# Reviewing mutations in a minibinder against ribosomal protein bL21

The target is the bacterial large ribosomal subunit protein bL21.

Target sequence: MYAVFQSGGKQHRVAPGHTVRLEKLEVATGSTVEFDQVLLIADGEKVHVGAPLVAGGKVVAEVVSHGRGEKVTIVKFRRRKHHDKKLGHRQWFTEVKITAINA

Starting binder sequence: GKERIIFIIEKMIEILEKIKKSDLKEYKKLIKKLKKLPKKTLKEEELLPEDFKKDFNALFYYIDALEEHPKLYKEIADSIIKFLKKLAKKA

All structures and binding effects described here are predicted by computation rather than measured in a laboratory.

## Glu68Thr

Glu68, in the binder's helix 3, hydrogen-bonds to target Tyr2 and forms a salt bridge with target Arg13. Shortening it to threonine is predicted to leave the complex about as stable as the starting design, which remains the baseline. Thr68 makes no lasting contact, but binder Asp64 picks up Arg13, which probably offsets the loss.

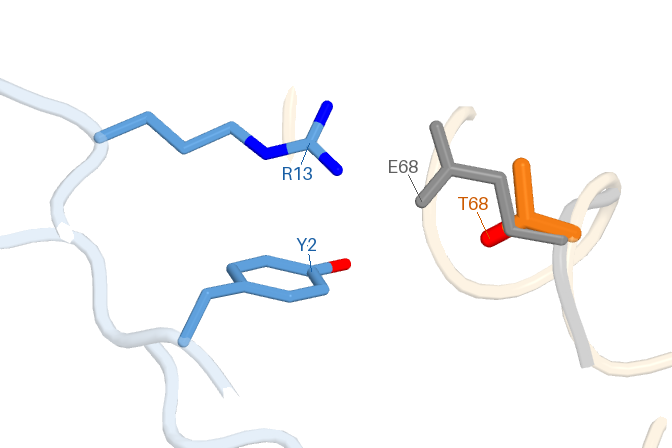
Glu68Thr beside target Tyr2 and Arg13, with the old side chain in gray, the new one in orange and target residues in blue. Only one of the repeated predictions is pictured each time, with dashes for its possible hydrogen bonds; the text follows the consensus of the predictions, so the two can differ.

## Ser79Gln

Ser79, in binder helix 4, rests against target Val49. Predicted binding improves after Ser79Gln, and this variant becomes the baseline. Glutamine keeps that contact and adds hydrogen bonds to the backbone of target Val47 and Val49. Its longer side chain seems to carry an amide to strand backbone that serine cannot reach.

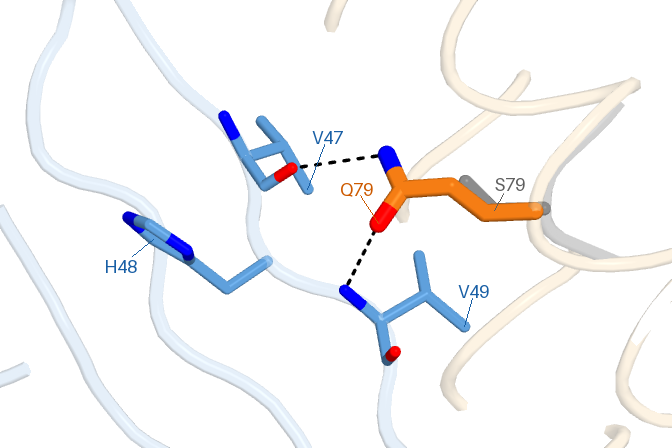
Ser79Gln with target Val47, His48 and Val49.

## Gln79Glu

Glutamate replaces the binder amide that bonds to the backbone of target Val47 and Val49. This variant is flagged as probably looser than the baseline, so Gln79 stays. Glu79 still touches Val49 but loses both backbone bonds. A carboxylate has a similar shape but cannot donate hydrogen bonds, which likely explains the difference.

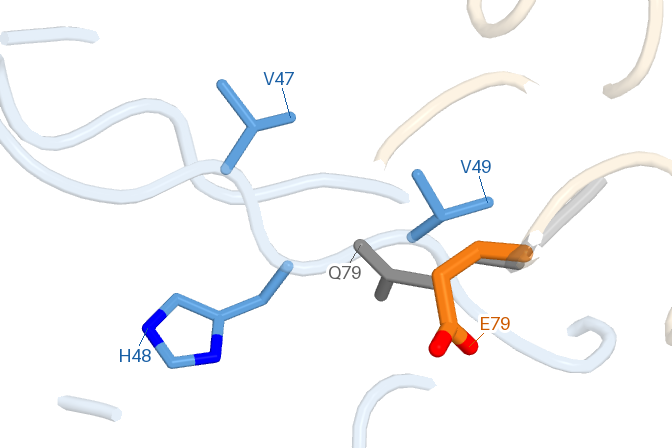
Gln79Glu with target Val47, His48 and Val49.

## Glu68Gln + Leu72Met

Binder Glu68 engages target Tyr2 and Arg13, while Leu72, in the loop after helix 3, lies against target Glu45 and Lys46. With both mutations, the binder's modelled hold loosens sharply, and neither is kept.

Gln68 has no stable partner, and Met72 extends its contacts to target Val47. Binder Asp64 and Lys71 gain salt bridges to target Arg13 and Glu45, respectively. However, binder Tyr62 loses target Leu40, and Gln79 loses its bond to the Val47 backbone. These more distant losses may matter, but neither mutation can be singled out.

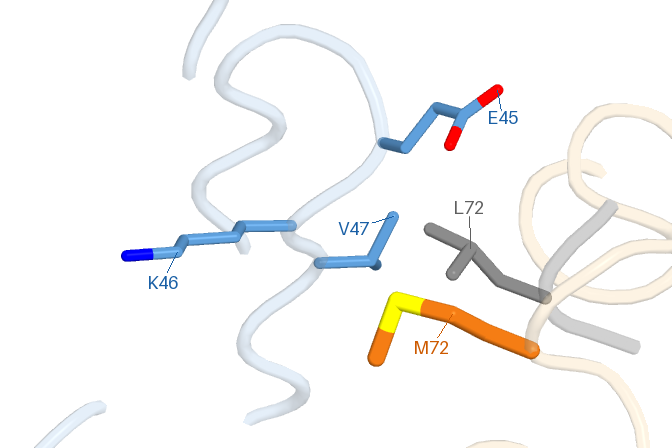
Leu72Met with target Glu45, Lys46 and Val47.

## Ala58Met + Ile80Tyr

Binder Ala58, in helix 3, only grazes target Leu39, and Ile80, in helix 4, only grazes target Val49. In this variant, the predicted hold is far weaker, and the baseline stands. No reliable bound arrangement emerges. Both replacements add bulk, so crowding at either site is plausible.

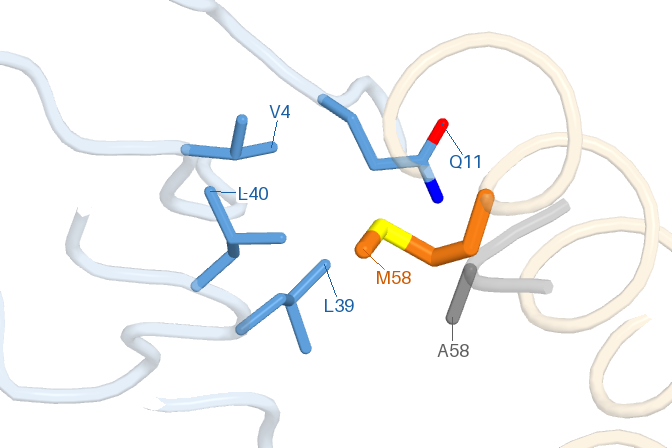
Ala58Met with target Val4, Gln11, Leu39 and Leu40.

## His69Gln

His69, in the binder loop after helix 3, hydrogen-bonds to target Tyr2 and touches target Val47. His69Gln leaves the computed stability of the complex roughly unchanged and is not adopted. Glutamine retains the Val47 contact without the hydrogen bond, suggesting that the bond contributes little here.

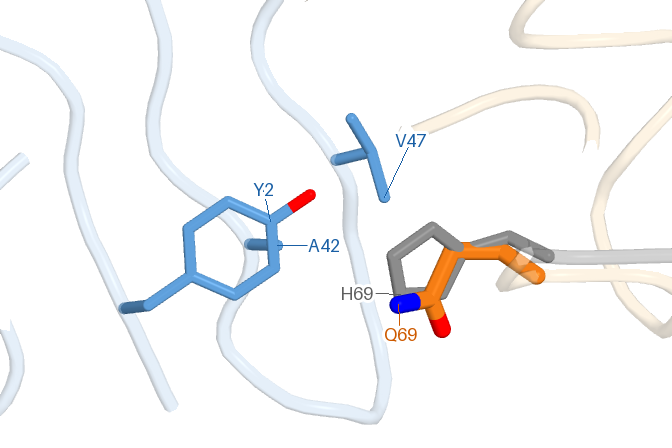
His69Gln with target Tyr2, Ala42 and Val47.

## Ala65Leu

Ala65, in binder helix 3, sets its methyl group against target Leu40. Predicted binding is greatly reduced after Ala65Leu, so alanine stays. The variant has no dependable placement on the target. Although leucine matches the hydrophobic surface chemically, the helix probably sits too close to accommodate it.

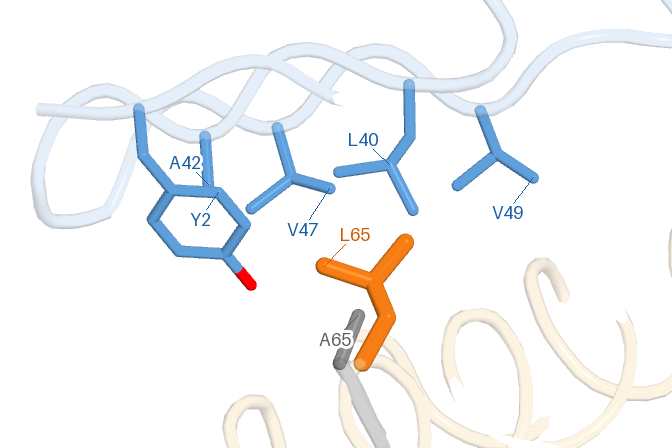
Ala65Leu with target Tyr2, Leu40, Ala42, Val47 and Val49.

## Phe83Met

Phe83, in binder helix 4, covers target loop residues Ala51 and Pro52. The methionine variant is flagged as probably much looser than the baseline and is dropped. Met83 touches only Ala51, and binder Tyr62 loses its hydrogen bond to the backbone of target Gly50. A flat aromatic ring likely fits against proline better than a flexible chain does, and may also steady the nearby contacts.

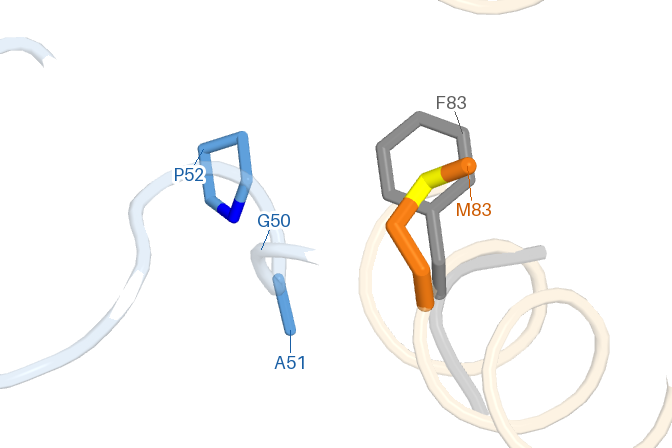
Phe83Met with target Gly50, Ala51 and Pro52.

## Lys25Glu + Leu72Val

Lys25, in binder helix 2, has no persistent target contact, while binder Leu72 touches target Glu45 and Lys46. With this pair, the modelled hold tightens, and both mutations join Ser79Gln in the baseline.

Glu25 also stays clear of the target, and Val72 touches only Glu45. Binder His69 gains a hydrogen bond to the backbone of target Gly44, and binder Lys71 settles against Glu45. The smaller valine may let the two loops fit together better, but an indirect effect of the charge reversal at 25 cannot be excluded.

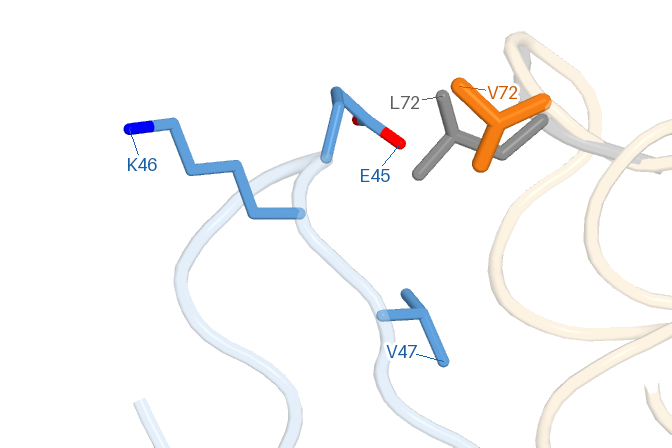
Leu72Val with target Glu45, Lys46 and Val47.

## Tyr62Lys

Tyr62, in binder helix 3, hydrogen-bonds to the backbone of target Leu39, Gly50 and Pro52, and lies against Leu39, Leu40, Val49 and Gly50. In the lysine variant, the predicted hold is about the same, and the baseline keeps tyrosine.

Lys62 still touches Leu39 and Val49 and bonds to the Gly50 and Pro52 backbone, while binder Ala58 gains contact with Leu39. Lysine's hydrocarbon stem and hydrogen-donating tip apparently reproduce much of tyrosine's role.

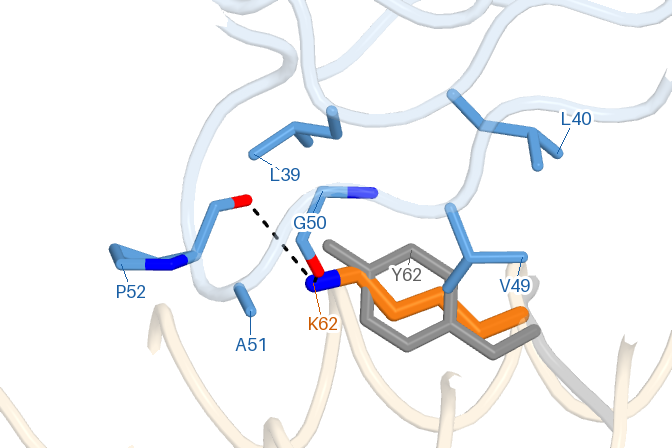
Tyr62Lys with target Leu39, Leu40, Val49, Gly50, Ala51 and Pro52.

## Glu68Asn + Ile80Lys

Binder Glu68 pairs with target Tyr2 and Arg13, and binder Ile80 just brushes target Val49. Together, these mutations are predicted to destabilize the complex severely and are set aside. No trustworthy binding geometry results. Since threonine is tolerated at 68, suspicion falls on lysine at 80, where a charge might disturb hydrophobic packing, but this variant does not isolate it.

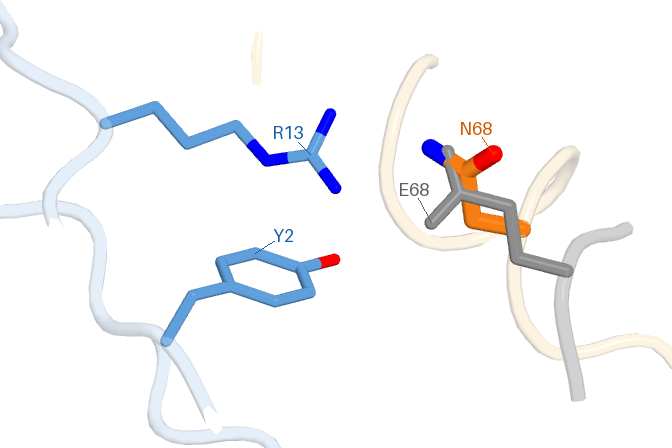
Glu68Asn with target Tyr2 and Arg13.

## Ala65Leu + Phe83Met

This variant combines the replacements of binder Ala65, which touches target Leu40, and binder Phe83, which covers target Ala51 and Pro52. Computed binding falls steeply, and the baseline is retained. The binder finds no convincing position on the target. Each mutation is also strongly unfavorable alone, and neither appears to compensate for the other.

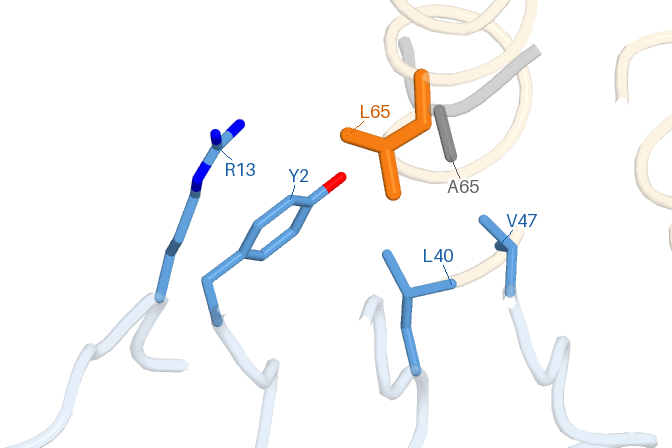
Ala65Leu, with the variant laid onto the earlier design's pose, beside target Tyr2, Arg13, Leu40 and Val47.

## Gln79Tyr

Tyrosine replaces binder Gln79, which touches target Val49 and bonds to the backbone there and at Val47. The variant is flagged as probably far looser than the baseline and goes no further.

Tyr79 keeps the Val49 contact but neither hydrogen bond. Binder Lys54 also loses its backbone bond with target Gln11, while binder Ala65 and Phe83 lose target Leu40 and Ala51, respectively. Such scattered losses suggest that the bulky ring shifts the whole binder.

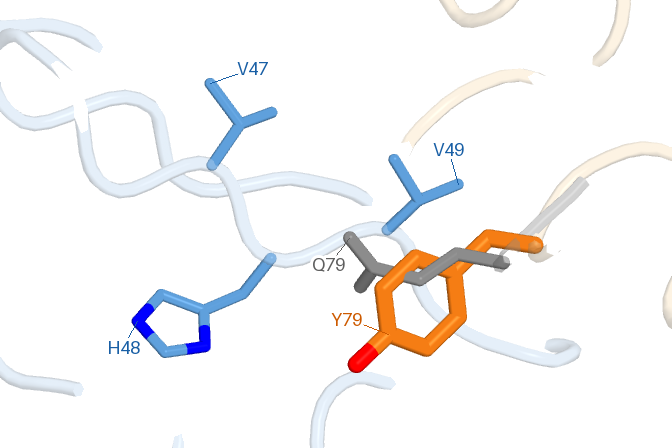
Gln79Tyr with target Val47, His48 and Val49.

## Glu68Ser

Serine removes the binder carboxylate that engages target Tyr2 and Arg13. With Glu68Ser, the modelled hold is essentially unchanged, and Glu68 stays. Ser68 only skims Tyr2, and binder His69 loses its bond to target Gly44. Arg13 gains a salt bridge with binder Asp64 and a contact with binder Tyr61. As with threonine, the neighboring aspartate seems able to stand in.

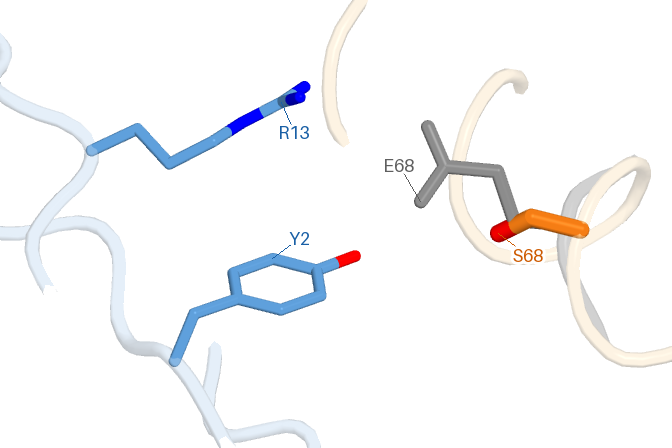
Glu68Ser with target Tyr2 and Arg13.

## Tyr62Phe + Ala65Tyr

Binder Tyr62 bonds to the backbone of target Leu39, Gly50 and Pro52, and both it and binder Ala65 touch target Leu40. In this variant, the predicted hold is much weaker, so both original residues remain. The bound structure is too uncertain to read contacts from. Phenylalanine lacks the bonding hydroxyl, and tyrosine adds bulk where leucine is already disfavored, so either could be responsible.

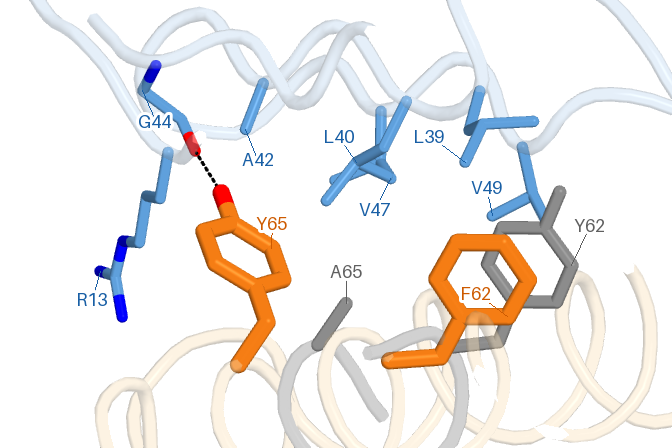
Tyr62Phe + Ala65Tyr with target Arg13, Leu39, Leu40, Ala42, Gly44, Val47 and Val49.

## Tyr61Pro

Tyr61, in binder helix 3, leans on target Val4 and Gln11. Tyr61Pro is predicted to stabilize the complex and is carried into the baseline.

Pro61 keeps both contacts. The backbone hydrogen bond with Gln11 passes from binder Lys54 to Asn57, and binder Ala58 gains target Leu39 while Ala65 loses target Leu40. Proline usually disrupts helices, but here its compact ring, or a slight bend, may seat this stretch better. The contacts alone do not settle the reason.

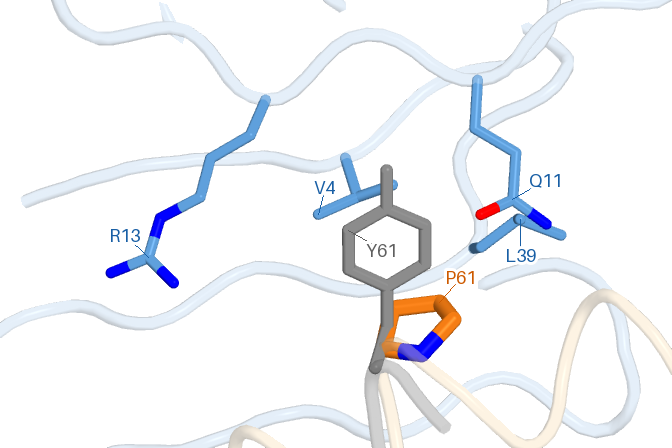
Tyr61Pro with target Val4, Gln11, Arg13 and Leu39.

## Tyr62Lys + Ile76Val

Binder Tyr62 spans target Leu39, Leu40 and Val49 and bonds to nearby backbone, while Ile76, in binder helix 4, touches target Val47. Expected binding is about the same after both mutations, and the baseline stands.

Lys62 again touches Leu39 and Val49 and bonds to the backbone of target Gly50 and Pro52. Val76 keeps Val47, and binder Ala65 regains Leu40. Both replacements appear to preserve the essential chemistry.

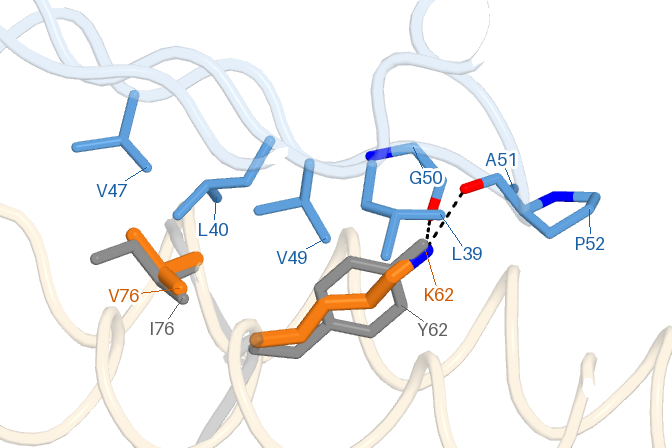
Tyr62Lys + Ile76Val with target Leu39, Leu40, Val47, Val49, Gly50, Ala51 and Pro52.

## Ile76Tyr

An aromatic ring replaces binder Ile76, which rests on target Val47. This variant is flagged as probably much looser than the baseline and is not kept. Tyr76 reaches both Val47 and Val49, and binder Ala65 regains target Leu40, so the contacts do not explain the decline. Strain from fitting the larger ring is one possibility.

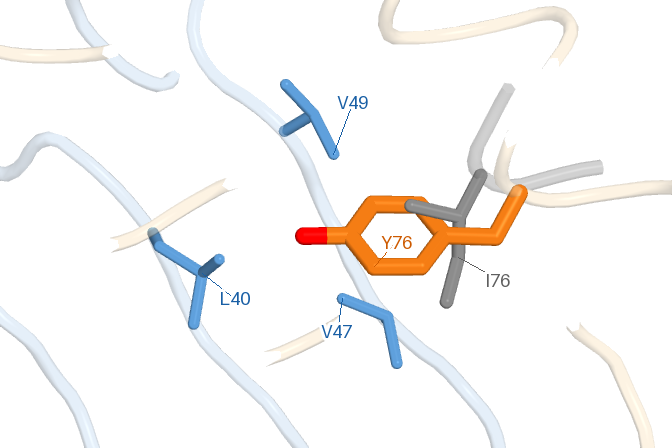
Ile76Tyr with target Leu40, Val47 and Val49.

## The final design

The best design overall carries Lys25Glu + Tyr61Pro + Leu72Val + Ser79Gln. It is predicted to bind far better than the starting design, with a confidently modelled interface.

Final binder sequence: GKERIIFIIEKMIEILEKIKKSDLEEYKKLIKKLKKLPKKTLKEEELLPEDFKKDFNALFPYIDALEEHPKVYKEIADQIIKFLKKLAKKA

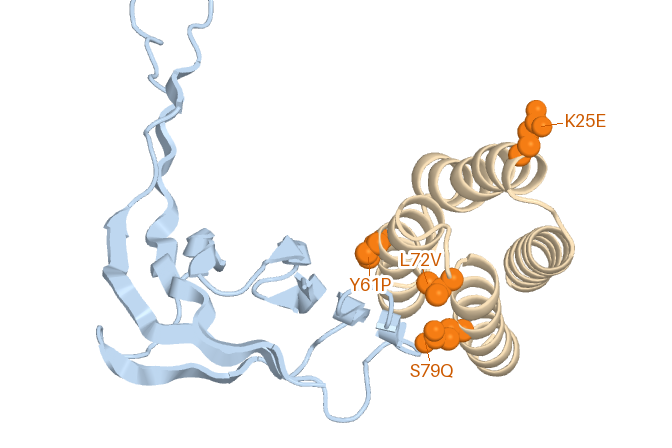
The whole final complex, with the target in pale blue, the binder in pale orange and side chains that differ from the start as orange spheres.

## What bL21 wants from a binder

The predictions favor a close fit of helices 3 and 4 over target Leu39, Leu40, Val47 and Val49, supported by hydrogen bonds to the target backbone. At binder position 79, glutamine supplies those bonds and outperforms serine, glutamate and tyrosine. Position 62 suits a long side chain with a donor at its tip, either tyrosine or lysine. Position 83 prefers phenylalanine to methionine against target Ala51 and Pro52.

Compact side chains are favored at several other binder positions: alanine at 65, isoleucine or probably valine at 76, and proline at 61 against target Val4 and Gln11. Valine at 72, facing target Glu45, is supported only together with Lys25Glu. Binder position 68 accepts threonine or serine, with Asp64 available to pair with target Arg13, and position 69 accepts glutamine.

The predictions argue against added bulk at binder positions 65 and 76, and against losing the amide at 79. Ala58 and Ile80 are best left in place, although their replacements appear only in double mutants. Extra contacts alone do not ensure better predicted binding to this target.